# A nanobody against a loop and helix patch of an AbiEii/AbiGii toxin

A surface that mixes aromatic and aliphatic side chains with amides and carboxylates poses a familiar problem: a binder has to exclude water from the greasy groups without leaving the polar ones unpaired. Here that surface belonged to a nucleotidyl transferase of the AbiEii/AbiGii toxin family, and the binder was a nanobody.

Target sequence: MSHWESLFDEAVSIIAQANKSFPIVDSWTFGGGTALMLQINHRESFDIDIFIDDPQVLPYLNPTTQGYTLKMNPDDYQSDGTHALKIIFKEIGEIDYICAPGLTDEPTSRVSVRGVEVDLETPAEIIAKKVHYRGSTLQPRDMFDIACVARAYGDDYIIEALLPFKEKAAAALNVAENMDEGFARKIMGKLLFRDGYGDIAKSAQATTVSLLRSVCEHEPSVSVSPSSPSPR

Starting nanobody: QLQLVESGGGLVQAGGSLRLSCTASGSALIMGWFRQGPGKEREFVAYIKIITGPTYYADSVKGRFTISRDNAKNTLYLQMNSLKSEDTAVYYCAALGPFPNAAAVWGKGTRVTVSS

All structures and effects here were predicted by computation, and none was measured. Numbering runs sequentially along each chain, without an antibody scheme. The site comprised target loop residues S21, F22, P23, I24, D26 and D54, and helical residues Q56, V57, P59, Y60 and Q66. Each variant was made from the best design so far, the reference, and compared with it. The first reference was the starting nanobody, which could not be placed reliably on the target.

## The binding loops and their supporting strands

With I51S+G97V, predicted binding held steady against the reference. These mutations put a hydroxyl in CDR2 and a branched side chain in CDR3. Neither design had a trustworthy placement, so there were no contacts to interpret, and the starting sequence stayed.

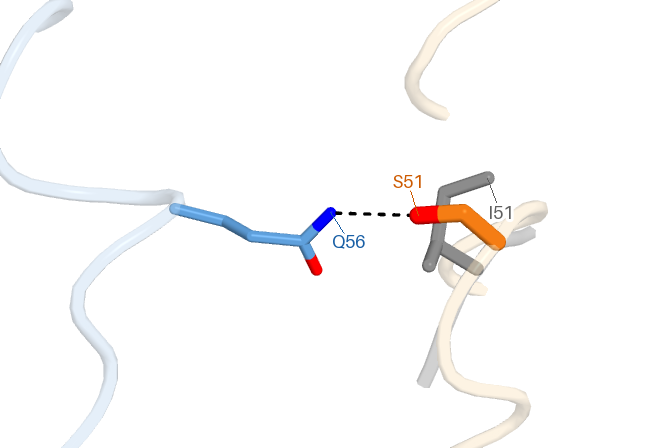
I51S near target Q56, with the old side chain gray, the new one orange and target residues blue, as in all the close-ups. In every panel, a dashed line is a polar contact in that particular model; only those that persist from model to model count as bonds in the text.

Y47M+L96F was modelled as a looser binder than the reference. It removed a ring at the start of CDR2 and added one in CDR3. The placement remained uncertain, leaving no structural explanation, and both mutations were dropped.

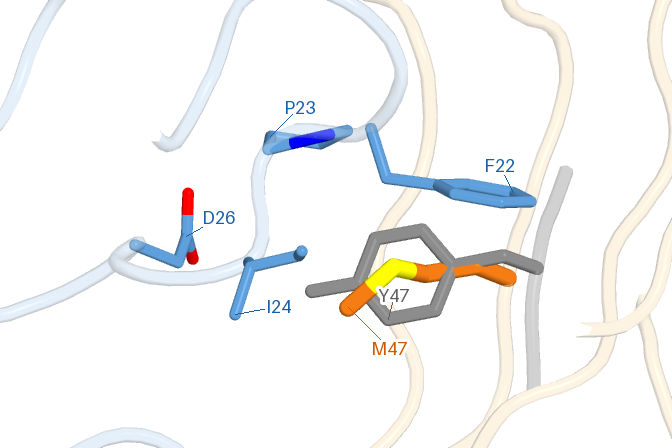
Y47M beside target F22, P23, I24 and D26.

The L29F variant was predicted to bind far more strongly. With this single CDR1 mutation the nanobody took up a defined position, with F29 lying against target Q56 and Y60. I infer that the broad, flat ring complemented the amide and tyrosine better than leucine had. This variant became the reference.

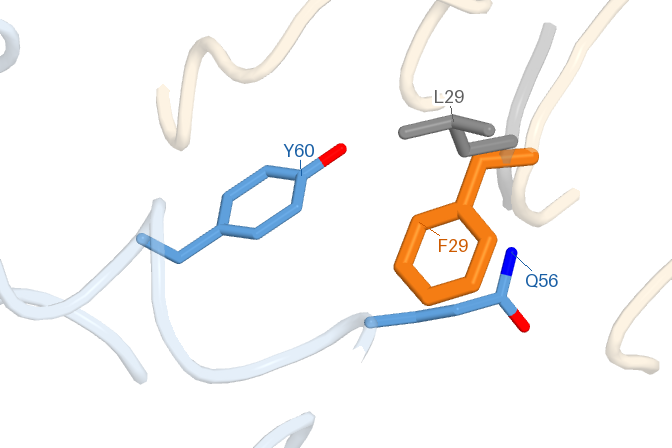
L29F with target Q56 and Y60.

With G32W+N101Y, modelled binding deteriorated sharply. Binder G32, on the strand after CDR1, had just grazed target F22, while N101 in CDR3 had brushed target Y60 and Q66. With large aromatics at both positions, the defined placement disappeared. Light contact need not mean spare room, although either mutation could have been responsible. Neither was kept.

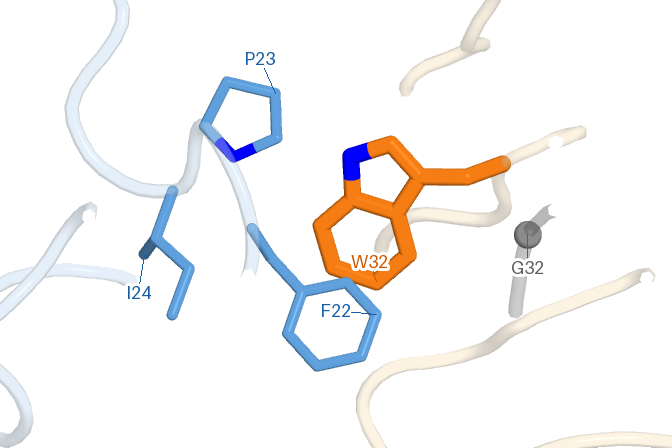
G32W beside target F22, P23 and I24.

## CDR3 and the helical face

P100G+A104V, both in CDR3, was predicted to bind more tightly than the reference and replaced it. Binder P100 had rested on target P59 and Y60, with a backbone hydrogen bond to Q66. Glycine gave up that packing but made backbone hydrogen bonds to both Y60 and Q66, perhaps because the loop could now turn more freely. V104 lay against target F22, as alanine had.

Elsewhere, binder F44, K49 and Y56 gained packing on target F22, D54 and P23, respectively. Binder A102 lost its backbone bonds to target S21 and Q66 and its contact with Y68. The benefit could not be divided between the two mutations.

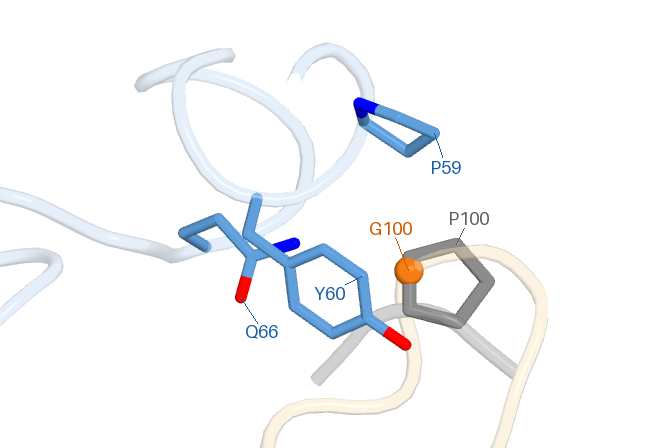
P100G with target P59, Y60 and Q66.

The Y56W+L96F+N101I+A102I variant was expected to bind far less strongly and was discarded. Binder Y56, just beyond CDR2, had covered target P23 and D26, and L96 had bridged target F22 and Y60. Binder N101 and A102 had only skimmed the helical face. Afterwards no reliable placement remained. Added bulk plausibly crowded the interface, and L96F had now appeared in two losing variants, though never alone.

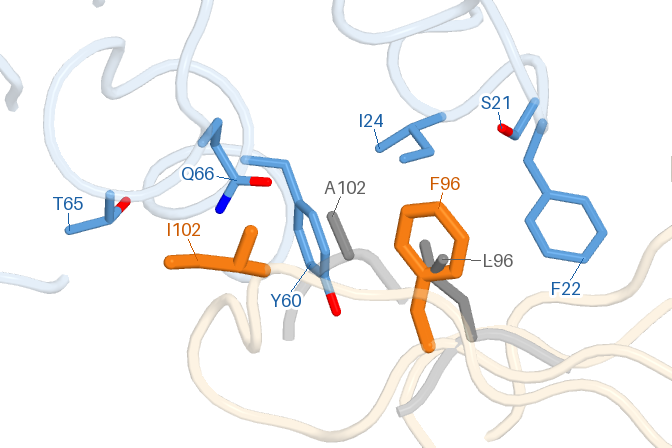
L96F and A102I among target S21, F22, I24, Y60, T65 and Q66.

## CDR1 and the strands facing the target loop

With F29I+I30W, predicted binding fell steeply, and the reference stood. Binder F29 had contacted target Q56 and Y60, and I30 had contacted target F22 and I24, so these neighbours spanned helix and loop. The variant could no longer be positioned with confidence. Losing the ring at 29 and forcing an indole into 30 were both credible causes.

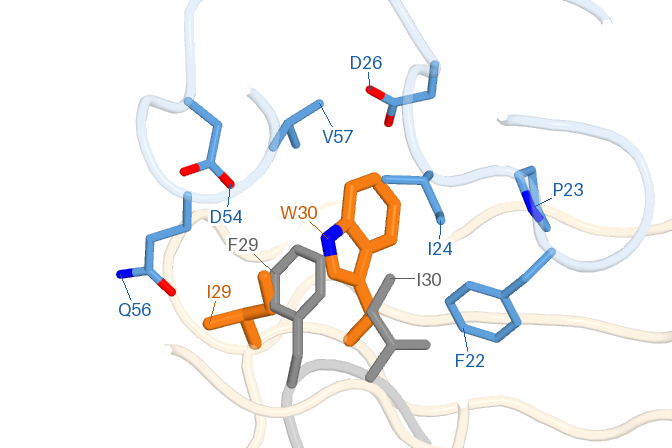
I30W and F29I with target F22, P23, I24, D26, D54, Q56 and V57.

I30V+Y47F was computed to be a tighter binder than the reference and was carried forward. Binder V30 still met target F22 and I24. F47 kept the ring's contacts with target F22, P23 and I24, but lacked the hydroxyl that had bonded to the P23 backbone.

Binder F29 and K49 now reached target I24, with K49 also hydrogen bonding to its backbone. Meanwhile binder F44 and V104 left target F22, and Y56 left target P23. Trimming the side chains may have let the nanobody settle toward I24, but neither mutation was tested alone.

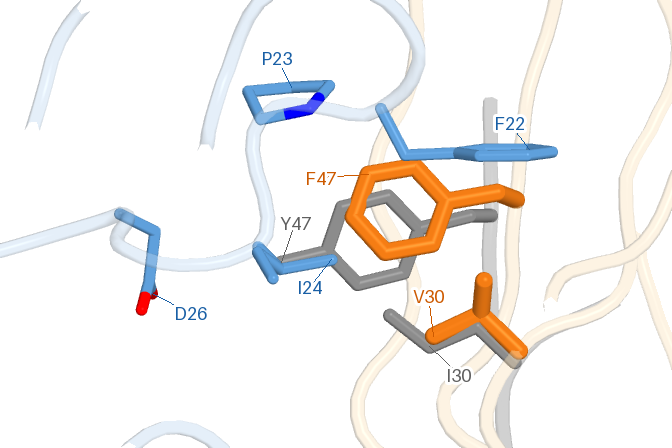
Y47F and I30V beside target F22, P23, I24 and D26.

The A94F variant was predicted to bind less strongly and was dropped. At the base of CDR3, alanine had hardly reached target F22, whereas phenylalanine packed against it, and binder Y56 regained target P23. However, V30 lost target F22 and I24, and F47 lost I24. The new ring apparently acted as a wedge, making its own contact at its neighbours' expense.

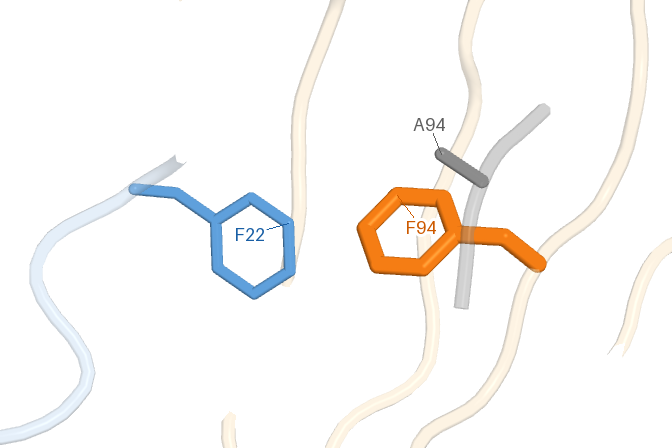
A94F with target F22.

With F29V+T52S, computed binding deteriorated greatly, so neither mutation was retained. Binder F29 had spanned target I24, Q56 and Y60, while valine reached only Q56. The backbone bond from binder G100 to target Y60 also went. In CDR2, S52 exchanged threonine's glancing contact with target Q56 for a hydrogen bond to D54, and in CDR3, V104 returned to target F22. These gains presumably could not repay the loss of a ring linking loop and helix.

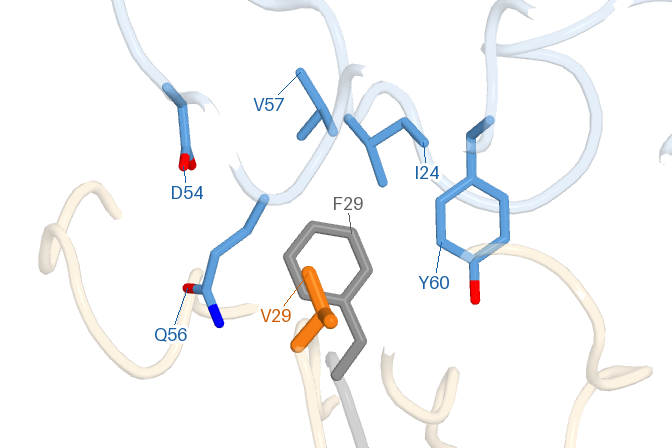
F29V among target I24, D54, Q56, V57 and Y60.

## The CDR2 and CDR3 flanks

F47Y+P54S+G97P+A103D was expected to bind more tightly than the reference and took its place. The restored binder Y47 kept its packing on target F22, P23 and I24 and recovered the hydrogen bond to the P23 backbone. P97 preserved glycine's backbone bond to target Y60 and may have stiffened CDR3 in a useful shape. Binder positions 54 and 103 made no persistent target contact before or after.

Binder Y56, L96 and V104 gained packing on target P23, I24 and F22, respectively. Binder K49 lost its packing on target I24 and its salt bridge to D26, and Y56 lost its hydrogen bond to D26. Those polar links to D26 therefore looked dispensable in this setting, though no single mutation could claim the improvement.

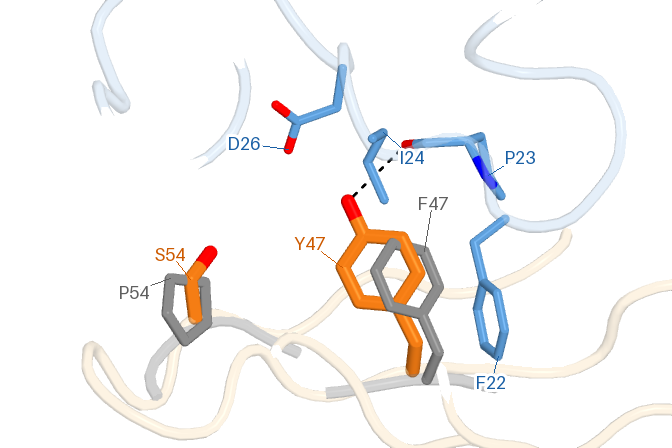
F47Y and P54S with target F22, P23, I24 and D26.

The Y56H+G100L variant was predicted to bind far less strongly and was set aside. Binder H56 kept tyrosine's contacts with target P23 and D26. L100 lay on target P59 and Y60 but gave up glycine's backbone bonds to Y60 and Q66. Binder P97 and F99 also lost their backbone bonds to Y60, and L96 withdrew from target I24. Histidine could not be cleared, but I suspect that leucine held the CDR3 backbone away from the helical face.

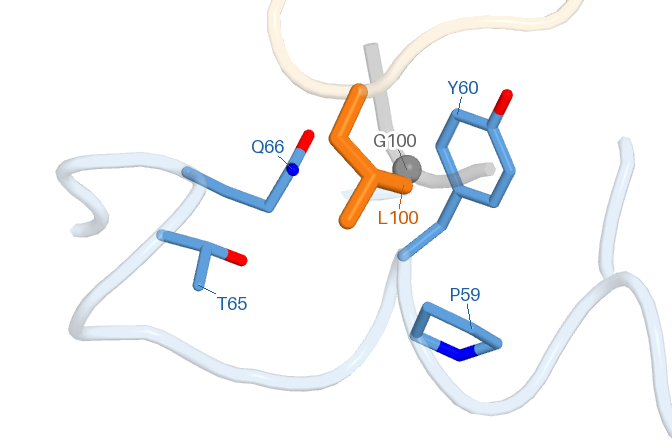
G100L beside target P59, Y60, T65 and Q66.

## Around target Q56 and Y60

With I51L, predicted binding was essentially unchanged. Leucine at this CDR2 position packed against target Q56, which isoleucine had only brushed. A fuller nonpolar contact with a polar side chain apparently offered little, and the reference kept I51.

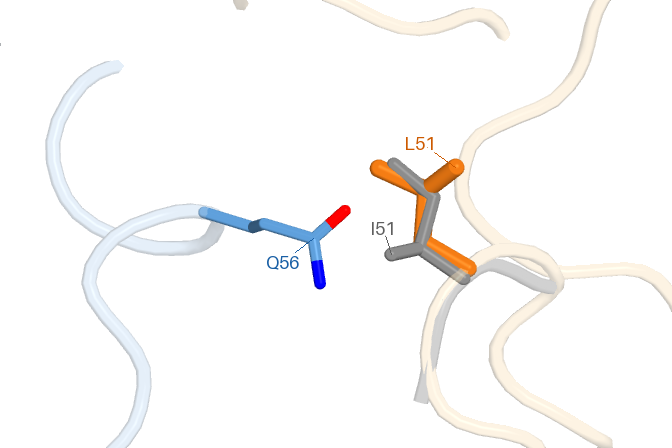
I51L with target Q56.

F29L+A102L was modelled as a looser binder than the reference and was not kept. Binder L29 held on to target I24, Q56 and Y60 but missed V57, which phenylalanine had reached. L102 turned alanine's faint contacts into packing on target Y60, Q66 and Y68, while binder F44 and I51 gained target F22 and Q56, respectively. The decline despite these additions fitted the earlier preference for phenylalanine at 29, although L102 might have carried its own cost.

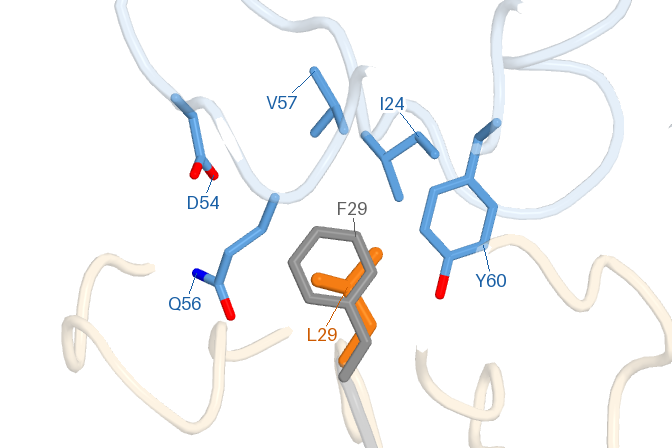
F29L among target I24, D54, Q56, V57 and Y60.

## CDR3 between loop and helix

The I51E+L96R+F99G+V104A variant was expected to bind less strongly, leaving the reference in place. Binder E51 gained packing and a hydrogen bond with target Q56. R96 retained target F22 and Y60 and bonded to Q66, but lost I24. G99 only skimmed target P59 and Y60, without the former backbone bond to Y60. Binder A104 no longer reached target F22, and K49 lost its packing on target D54. The new polar bonds seemed insufficient compensation, and a charge between aromatic rings may have been costly to desolvate.

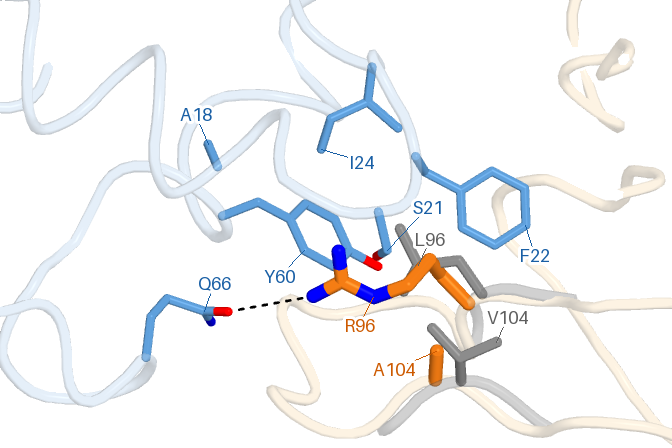
L96R and V104A with target A18, S21, F22, I24, Y60 and Q66.

With I50V+L96I+N101L+V104A, modelled binding deteriorated, and the mutations were dropped. Binder position 50 made no lasting contact either way. I96 kept target F22 and Y60 but lost I24, and A104 exchanged packing on target F22 for a backbone bond to S21. L101 packed on target Q66, whereas asparagine had grazed Y60.

Binder F44, I51 and A102 gained target F22, Q56 and Y60, respectively, while G100 lost its backbone bond to Y60. As with arginine, the loss of I24 suggested that leucine's shape suited position 96, but both variants also carried V104A.

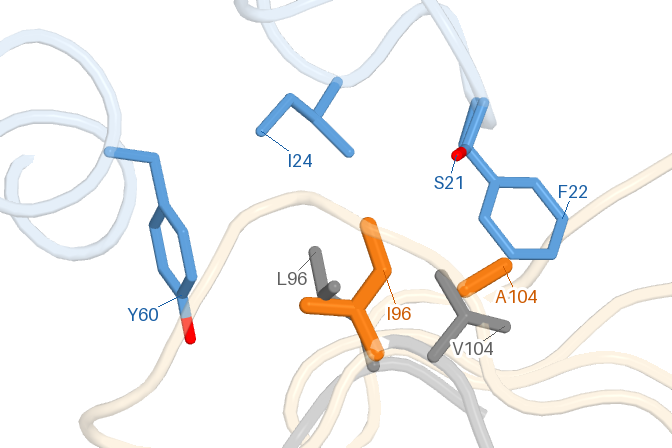
L96I and V104A beside target S21, F22, I24 and Y60.

## The assembled interface

The best design was the reference established by F47Y+P54S+G97P+A103D. Relative to the start it carried L29F+I30V+P54S+G97P+P100G+A103D+A104V. Its interface was modelled with confidence, and its predicted binding was far better than that of the starting nanobody.

Final nanobody: QLQLVESGGGLVQAGGSLRLSCTASGSAFVMGWFRQGPGKEREFVAYIKIITGSTYYADSVKGRFTISRDNAKNTLYLQMNSLKSEDTAVYYCAALPPFGNADVVWGKGTRVTVSS

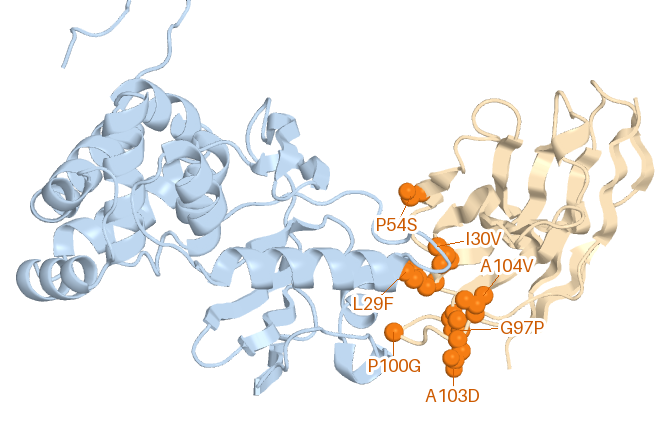
The whole final complex, with the target pale blue, the binder pale orange and side chains that differ from the start as orange spheres.

The predictions favored a binder that joined the target's F22, P23 and I24 loop to its helical Y60 through well-fitted nonpolar side chains. The clearest preference was for phenylalanine at binder position 29, reaching target I24, Q56, V57 and Y60. Leucine at 96 formed another bridge, with modest aliphatic residues at 30 and 104 against target F22. Binder aromatics F34, F44, Y47 and Y56 lined the target loop, and both tyrosine and phenylalanine at 47 appeared in improved designs.

On the polar side, the favored design paired binder K49 with target D54 and the backbone of I24. It also brought the CDR3 backbone at 97, 99 and 100 close enough to hydrogen bond to target Y60, with glycine at 100 reaching Q66 as well.

The predictions argued against a large ring at binder position 94 and against replacing F29 with an aliphatic residue. Less certainly, because the mutations came in groups, they disfavored bulk at 30, 32 and 100 and any of the tested replacements for L96. Extra contacts generally did not pay when they came with the loss of packing on target I24 or of backbone bonds to target Y60.